The target is a TetR/AcrR family transcriptional regulator from Pseudomonadota.

Target sequence: MKPTSNTSVPDAGARQRRQYLPTEQRKKDLLDAALIEFSSHGYGAATIARIATRAGLSKAGLYAHYKSKDEIFEDLLISLLTPSFPVQTWLLKEGVPLPEAIDAFIEQSYARLEDPKFLAMFQLMLAESGRAPQLMQRWHEEVVQPYTDKTQQVIDECVVKGLMRASALTRHFALAISPVLMAAQWLLVFNKADTRAEVEKIRQTHHALLLELLVVET

Starting minibinder sequence: SKRKEIILEFLKENLDFFEKFQEKLRDESKSSGDDGDDDRSSSFYSGILFLFIANLLFLIILLPSADDD

Predicted complex (target, then binder):
């Protein structure tokens, strides 16, 4: 007897609508396979044919999604390394108190460091950035810079409205992620199990820094 | 100040990383002439060094503000 499936029950939210797209799952499987091939062989030695084989696709099936290895690599950068903290939504539209927004930022940021796909992509980016400078520049211009510009605009509004305390950090808010990069250095260079104490110390200090610099004194 | 203490703790953590990173590079150099002709490994370590320097600049930018703000 088949168990009753909850997948047939309508749920609220966009997540349910997207589960009906087998093409989306095939694309995800392709990106996972590509990450493995790029990480194992490097960008230069990885081939469309090997990626398709690993993903369980024909070469023609892969070309239905991507025209080149460059497009696959760019989509990995976008899917795995796009900054995703919803600053505008939380601070300006929903009115979340700043300490709660800081808690969420810290939790979300350091949870990403526990994702092996994120770490693999970050390592791959560092190892291959010199070989694909146009891809790095396009990713920066089309993804990173618009996000940081929009975030800076939100932070500037919060300072003007008295919701955040002005400091060097609010003038250059892209730097707020720097401690996460310190933690990533430990994880990328050394054994992950051996660095847990360092990462946790950095996380706690980062949380304290943001509270101390950003929260308006009462 | 509390801000200065927090910033100095980050400085210490970043310098501790660099010290261990230098030890790792020395150990790999001593272990062989097999230290790579692998351009990907060299690029990765250069990227790590870049991140370390960027993190130091972040702390340098913040440190004077800890006393004035």
């Amino acid at each position: 007897m088949k168990p009753t499936s909850n997948t047939s029950v309508p749920d609220a939210g966009a997540r349910q609508r997207r589960q009906y797209l087998p093409t989306e799952q095939r694309k995800k499987d392709l990106l996972d396979a590509a990450l493995i091939e790029f990480s194992s062989h490097g960008y230069g030695a990885a081939t469309i044919a090997r990626i398709a084989t690993r993903a369980g696709l024909s070469k023609a099936g892969l070309y239905a999604h991507y025209k080149s290895k460059d497009e696959i690599f760019e989509d990995l950068l976008i899917s795995l390394l796009t900054p995703s903290f919803p600053v505008q939504t939380w601070l300006l539209k929903e009115g979340v108190p700043l300490p709660e927004a800081i808690d969420a930022f810290i939790e979300q940021s350091y949870a990403r460091l526990e994702d092996p796909k994120f770490l693999a992509m970050f390592q791959l980016m560092l190892a291959e950035s010199g070989r694909a400078p146009q891809l790095m520049q396009r990713w920066h211009e089309e993804v990173v810079q618009p996000y940081t510009d929009k975030t800076q605009q939100v932070i500037d509004e919060c300072v003007v409205k008295g919701l955040m305390r002005a400091s060097a950090l609010t003038r250059h808010f892209a730097l707020a992620i720097s401690p996460v990069l310190m933690a990533a250095q430990w994880l990328l260079v050394f054994n992950k199990a051996d660095t847990r104490a360092e990462v946790e110390k950095i996380r706690q200090t980062h949380h304290a820094l943001l509270l101390e610099l950003l929260v308006v004194e009462t | 100040s509390k801000r200065k203490e927090i910033i100095l703790e980050f400085l210490k953590e970043n310098l501790d990383f660099f010290e261990k990173f230098q030890e790792k590079l020395r150990d790999e150099s001593k272990s062989s002439g097999d230290d790579g002709d692998d351009d990907r490994s060299s690029s990765f370590y250069s990227g790590i060094l870049f991140l370390f320097i960027a993190n130091l600049l972040f702390l340098i930018i913040l440190l004077p503000s800890a006393d004035d703000d």

All structures and effects on binding described here were computed, and none has been tested by experiment.

The first mutant combined Glu13→Ile and Ile48→Val in the binder. Glu13 had formed a salt bridge with target Lys201, and Ile48 had rested against target Leu126, Leu188 and Val189. Compared with the parent (the best design so far), the pair produced equivalent predicted binding. Ile13 lay against Lys201 without the salt bridge, while Val48 kept Val189 but lost both leucines. Each change appeared tolerable, although their effects could have cancelled.

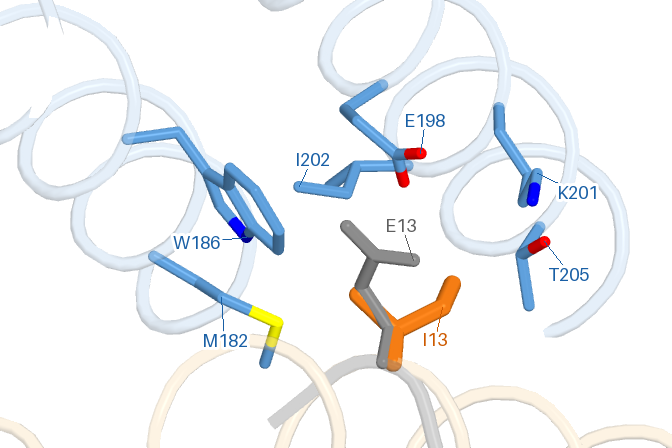
Glu13→Ile near target Lys201 and Ile202, with the old side chain gray, the new one orange and target residues blue. Dashes in these pictures mark polar contacts in a single prediction; a bond that most other predictions lack is treated as absent in the text.

Glu9→His and Glu13→Asp replaced binder residues that touched target Thr205 and Lys201, respectively. Computed affinity roughly matched the parent's. His9 only grazed Thr205, and Asp13 traded the salt bridge for a hydrogen bond to target Trp186, coming near the like-charged Glu198. The bridge again seemed dispensable.

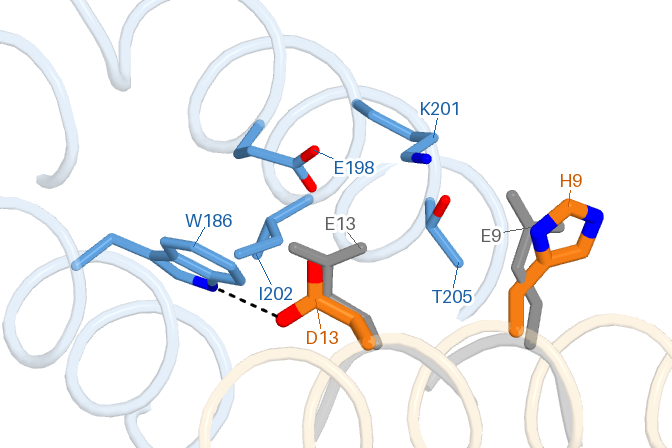
Glu9→His and Glu13→Asp with target Trp186, Glu198, Lys201 and Thr205.

Phe44→Leu removed a binder ring that spanned target Gln123, Leu126, Ala127, Leu188 and Val189. The mutation was predicted to make the design bind worse. Leucine reached only Gln123 and Leu126, and binder Arg40 lost its salt bridge to target Glu128. The smaller side chain probably could not bridge the two target helices.

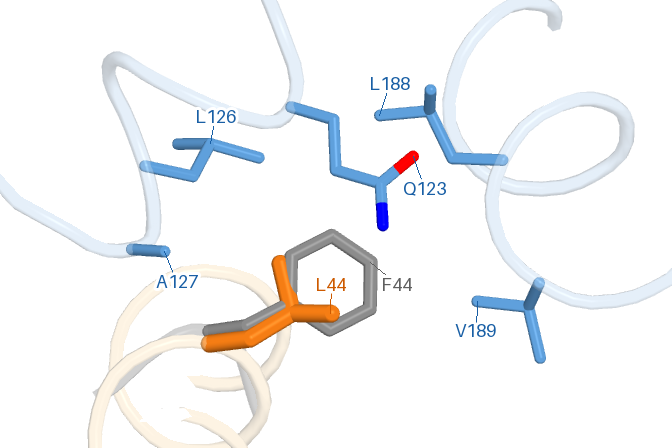
Phe44→Leu among target Gln123, Leu126, Ala127, Leu188 and Val189.

Phe21→Glu changed a binder residue that leaned on target Val189. It greatly weakened the modeled association, and the mutant could not be placed reliably on the target. A carboxylate plausibly suited this nonpolar surface poorly, though it may also have disturbed the binder's own fold.

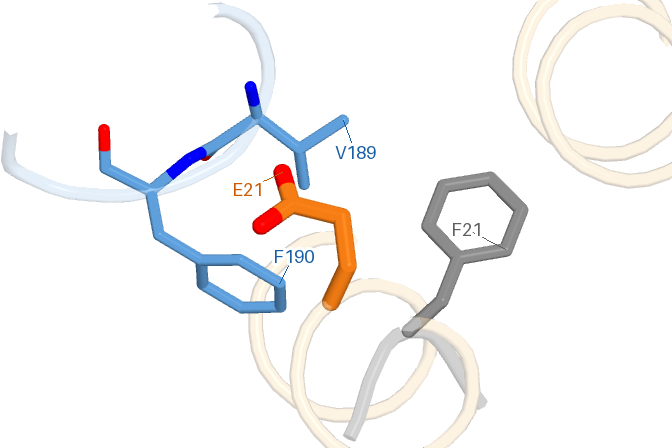
Phe21→Glu overlaid on the parent's pose, beside target Val189 and Phe190.

Phe10→Ile altered the binder's contact with target Pro179, Met182, Thr205, His206 and Leu209. The mutation produced about the same predicted binding. Isoleucine gave up Pro179 and His206 but held the rest, suggesting that a smaller hydrophobic group sufficed.

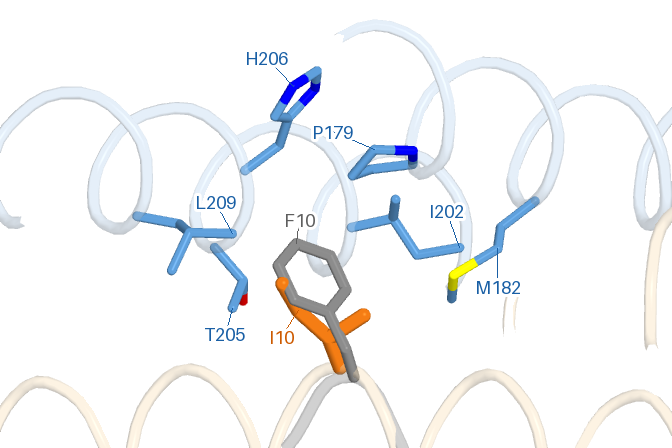
Phe10→Ile with target Pro179, Met182, Thr205, His206 and Leu209.

Glu13→Trp and Phe44→Tyr enlarged the binder residues beside target Lys201 and between Leu126 and Val189. Computed affinity fell below the parent's. Trp13 hydrogen-bonded to target Glu198, while Tyr44 hydrogen-bonded to the Leu188 backbone but lost its nonpolar contacts with Leu188 and Val189. That exchange may have been costly, but the tryptophan could also have been responsible.

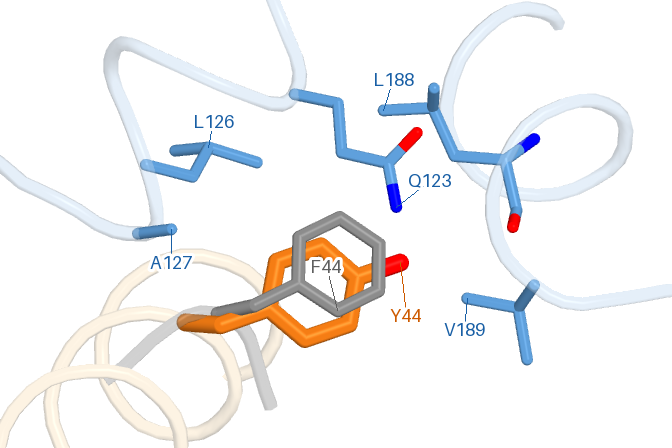
Phe44→Tyr near target Leu126, Leu188 and Val189.

Glu13→Asn came with Leu62→Ile. Binder Glu13 had touched target Lys201 and Ile202, and Leu62 had met target Leu169 and Leu213. Together the mutations were predicted to make the design bind better, and this mutant became the parent. Asn13 hydrogen-bonded to Trp186 and kept Ile202, while Ile62 shifted to Leu209. The amide may have helped by reaching Trp186 without aspartate's repulsion from Glu198, but neither mutation was tried alone.

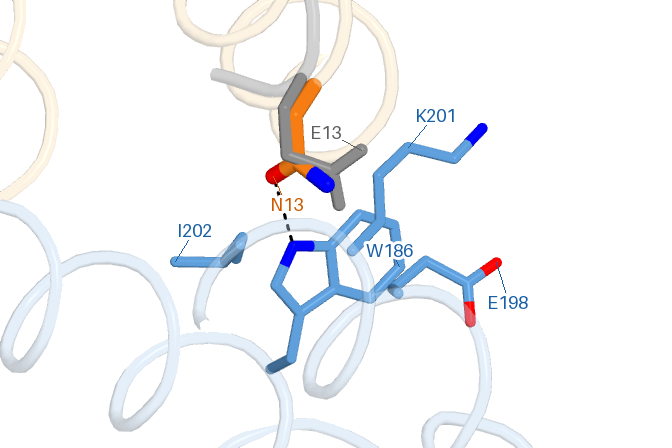
Glu13→Asn with target Trp186, Glu198, Lys201 and Ile202.

Phe21→Tyr was paired with Asn55→Lys. Binder Phe21 had contacted target Val189, while Asn55 had touched Met182 and hydrogen-bonded to Gln185. Relative to the new parent, the modeled association weakened sharply. Both replacements kept those contacts, which therefore did not explain the loss. Burying a charge at position 55 or a hydroxyl at position 21 may have carried a penalty.

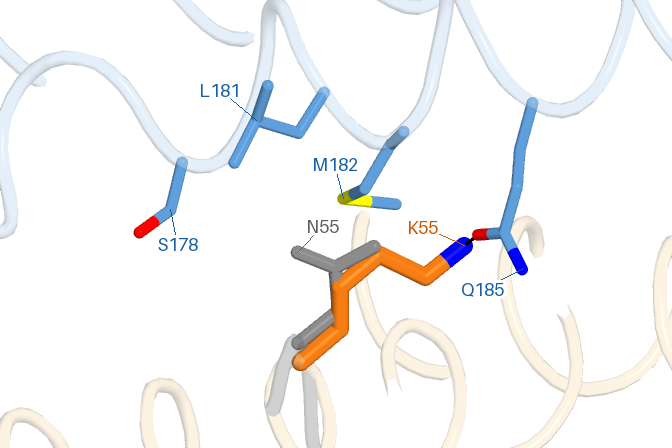
Asn55→Lys near target Ser178, Leu181, Met182 and Gln185.

Ile48→Asn put an amide where the binder met target Leu126, Leu188 and Val189. It produced much looser predicted binding. Asn48 hydrogen-bonded to target Gln185 but lost both leucines. Valine had lost them too in a mutant that held level, so polarity in this hydrophobic site was the likelier cause.

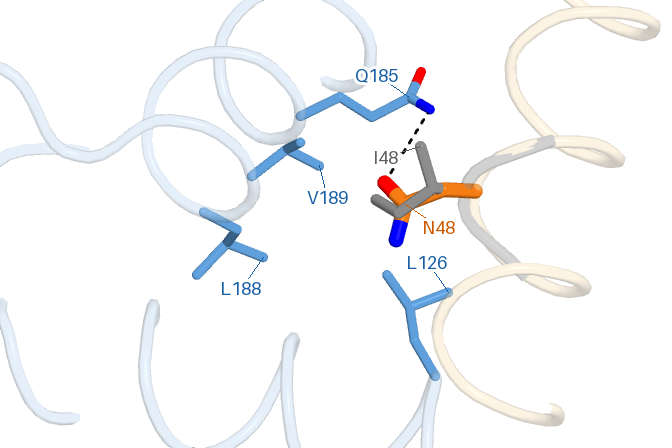
Ile48→Asn with target Leu126, Gln185, Leu188 and Val189.

Asn55→Ser shortened the binder side chain that touched target Met182 and hydrogen-bonded to Gln185. Computed affinity stayed near the parent's. Serine kept Met182 without the hydrogen bond, which apparently contributed little.

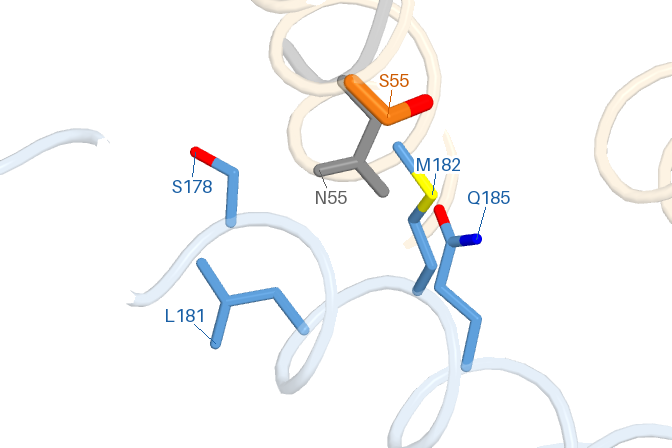
Asn55→Ser near target Met182 and Gln185.

Asn14→Gln lengthened a binder residue that only brushed target Met182 and Gln185. The design was predicted to bind better, and it became the parent. Gln14 settled against Met182 and hydrogen-bonded to Gln185, the extra methylene probably bringing the amide within reach. The gain came even though binder Lys2 and Arg3 lost salt bridges to target Glu212.

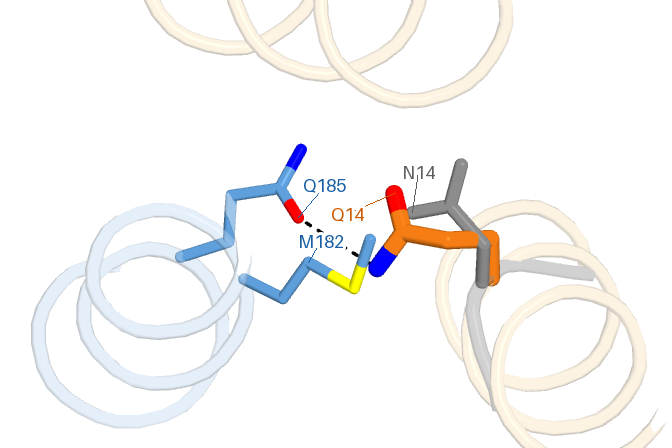
Asn14→Gln beside target Met182 and Gln185.

Asn55→Leu replaced the binder's other amide facing target Met182 and Gln185. It left the modeled association essentially unaltered. Leucine lost the hydrogen bond but spread across Ser178, Leu181, Met182 and Gln185. The site seemed to accept polar and nonpolar neutral residues alike.

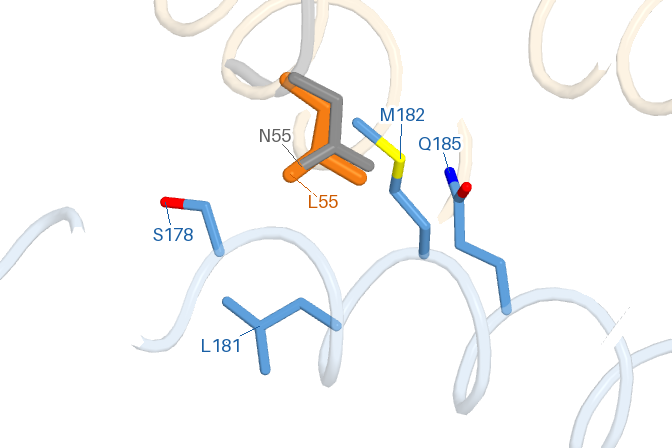
Asn55→Leu among target Ser178, Leu181, Met182 and Gln185.

Ser43→Arg was combined with Ala66→Val. Binder Ser43 had touched target Ala127, whereas Ala66 lay in a loop with no lasting target contact. The pair produced comparable predicted binding. Arg43 gained a hydrogen bond to the Ala127 backbone and a salt bridge with Glu128, perhaps offset by repulsion from target Arg131. Val66 remained unengaged.

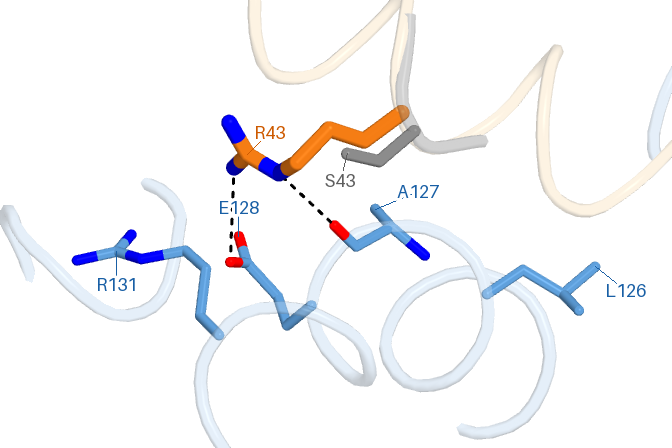
Ser43→Arg with target Ala127, Glu128 and Arg131.

Leu51→Asp changed a binder residue lying against target Gln185. Computed affinity decreased relative to the parent. Aspartate kept that contact and added a hydrogen bond to Gln185, which probably could not repay the cost of stripping water from a charge in largely nonpolar surroundings.

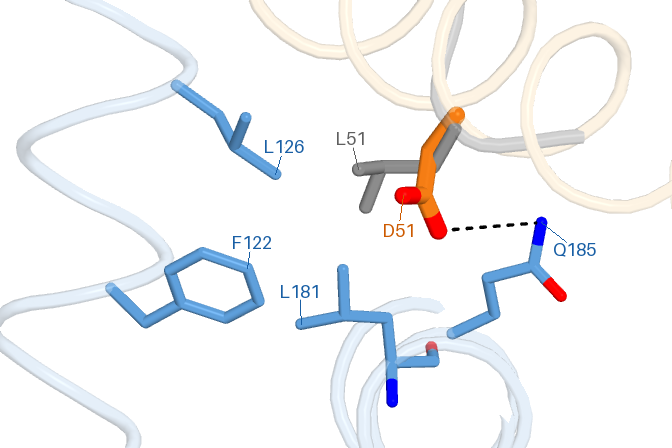
Leu51→Asp near target Phe122, Leu126, Leu181 and Gln185.

Phe44→Tyr returned, this time with Phe58→Ile. Binder Phe44 had reached from target Leu126 across to Val189, and Phe58 had covered Leu175, Ser178, Pro179, Met182 and Leu209. The mutant was predicted to bind worse. Tyr44 again exchanged nonpolar contacts for a hydrogen bond to the Leu188 backbone, and Ile58 retained only Leu175 and Ser178. Either loss could have mattered, though the recurrence cast suspicion on tyrosine.

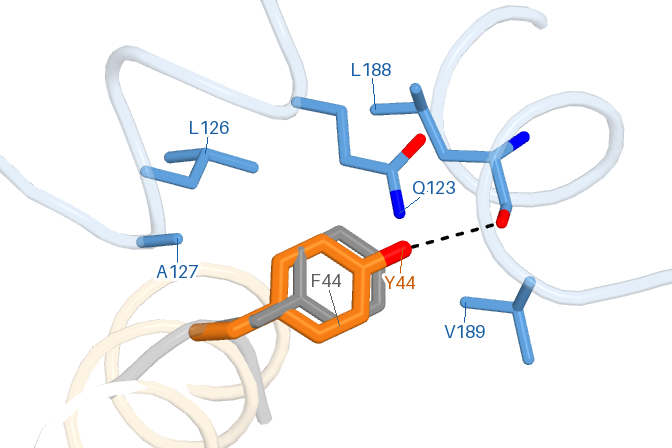
Phe44→Tyr with target Gln123, Leu126, Ala127, Leu188 and Val189.

Phe10→Leu accompanied Arg40→Met. Binder Phe10 had sat among target Pro179, Met182, Thr205, His206 and Leu209, and Arg40 had formed a salt bridge with Glu128. The modeled association hardly changed. Leu10 kept Met182 and Thr205, while Met40 made no persistent contact. Neither ring nor bridge seemed essential, although renewed salt bridges from binder Lys2 and Arg3 to target Glu212 may have compensated.

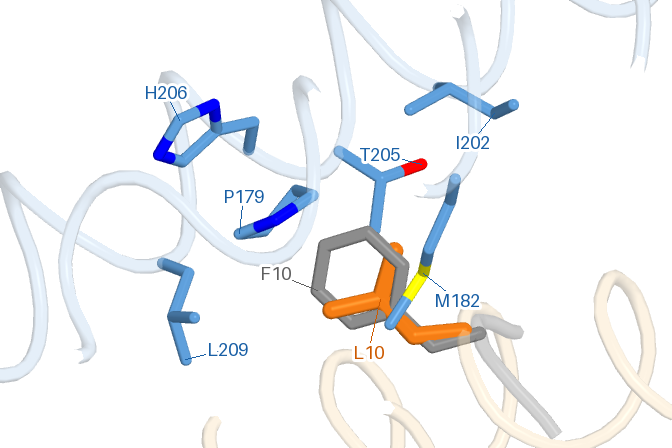
Phe10→Leu near target Pro179, Met182, Thr205 and Leu209.

The best design overall carried Glu13→Asn, Asn14→Gln and Leu62→Ile. It was predicted to bind better than the starting design, through a confidently modeled interface.

Final sequence: SKRKEIILEFLKNQLDFFEKFQEKLRDESKSSGDDGDDDRSSSFYSGILFLFIANLLFLIIILPSADDD

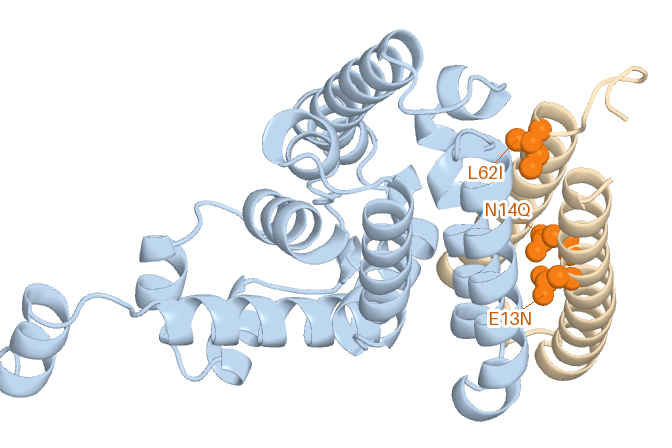
The final complex, with the target pale blue, the binder pale orange and the mutated side chains as orange spheres.

The predictions favored hydrophobic coverage of the target surface around Leu126, Leu188 and Val189, with phenylalanine at binder positions 21 and 44, a branched aliphatic residue at 48, and leucine nearby at 51. Phe58 was worth retaining, though it was never changed alone, while position 10 accepted smaller hydrophobic residues. Neutral amides suited the polar groups alongside: Gln14 reached target Gln185, and Asn13, introduced together with Ile62, reached Trp186. Position 55 tolerated asparagine, serine or leucine.

The models disfavored acidic residues at binder positions 21 and 51, asparagine at 48 and leucine at 44. Tyrosine at 21 or 44, tryptophan at 13 and lysine at 55 were suspect only from paired mutations. Peripheral salt bridges appeared to matter little, and a new hydrogen bond did not make up for putting a polar group in a hydrophobic site.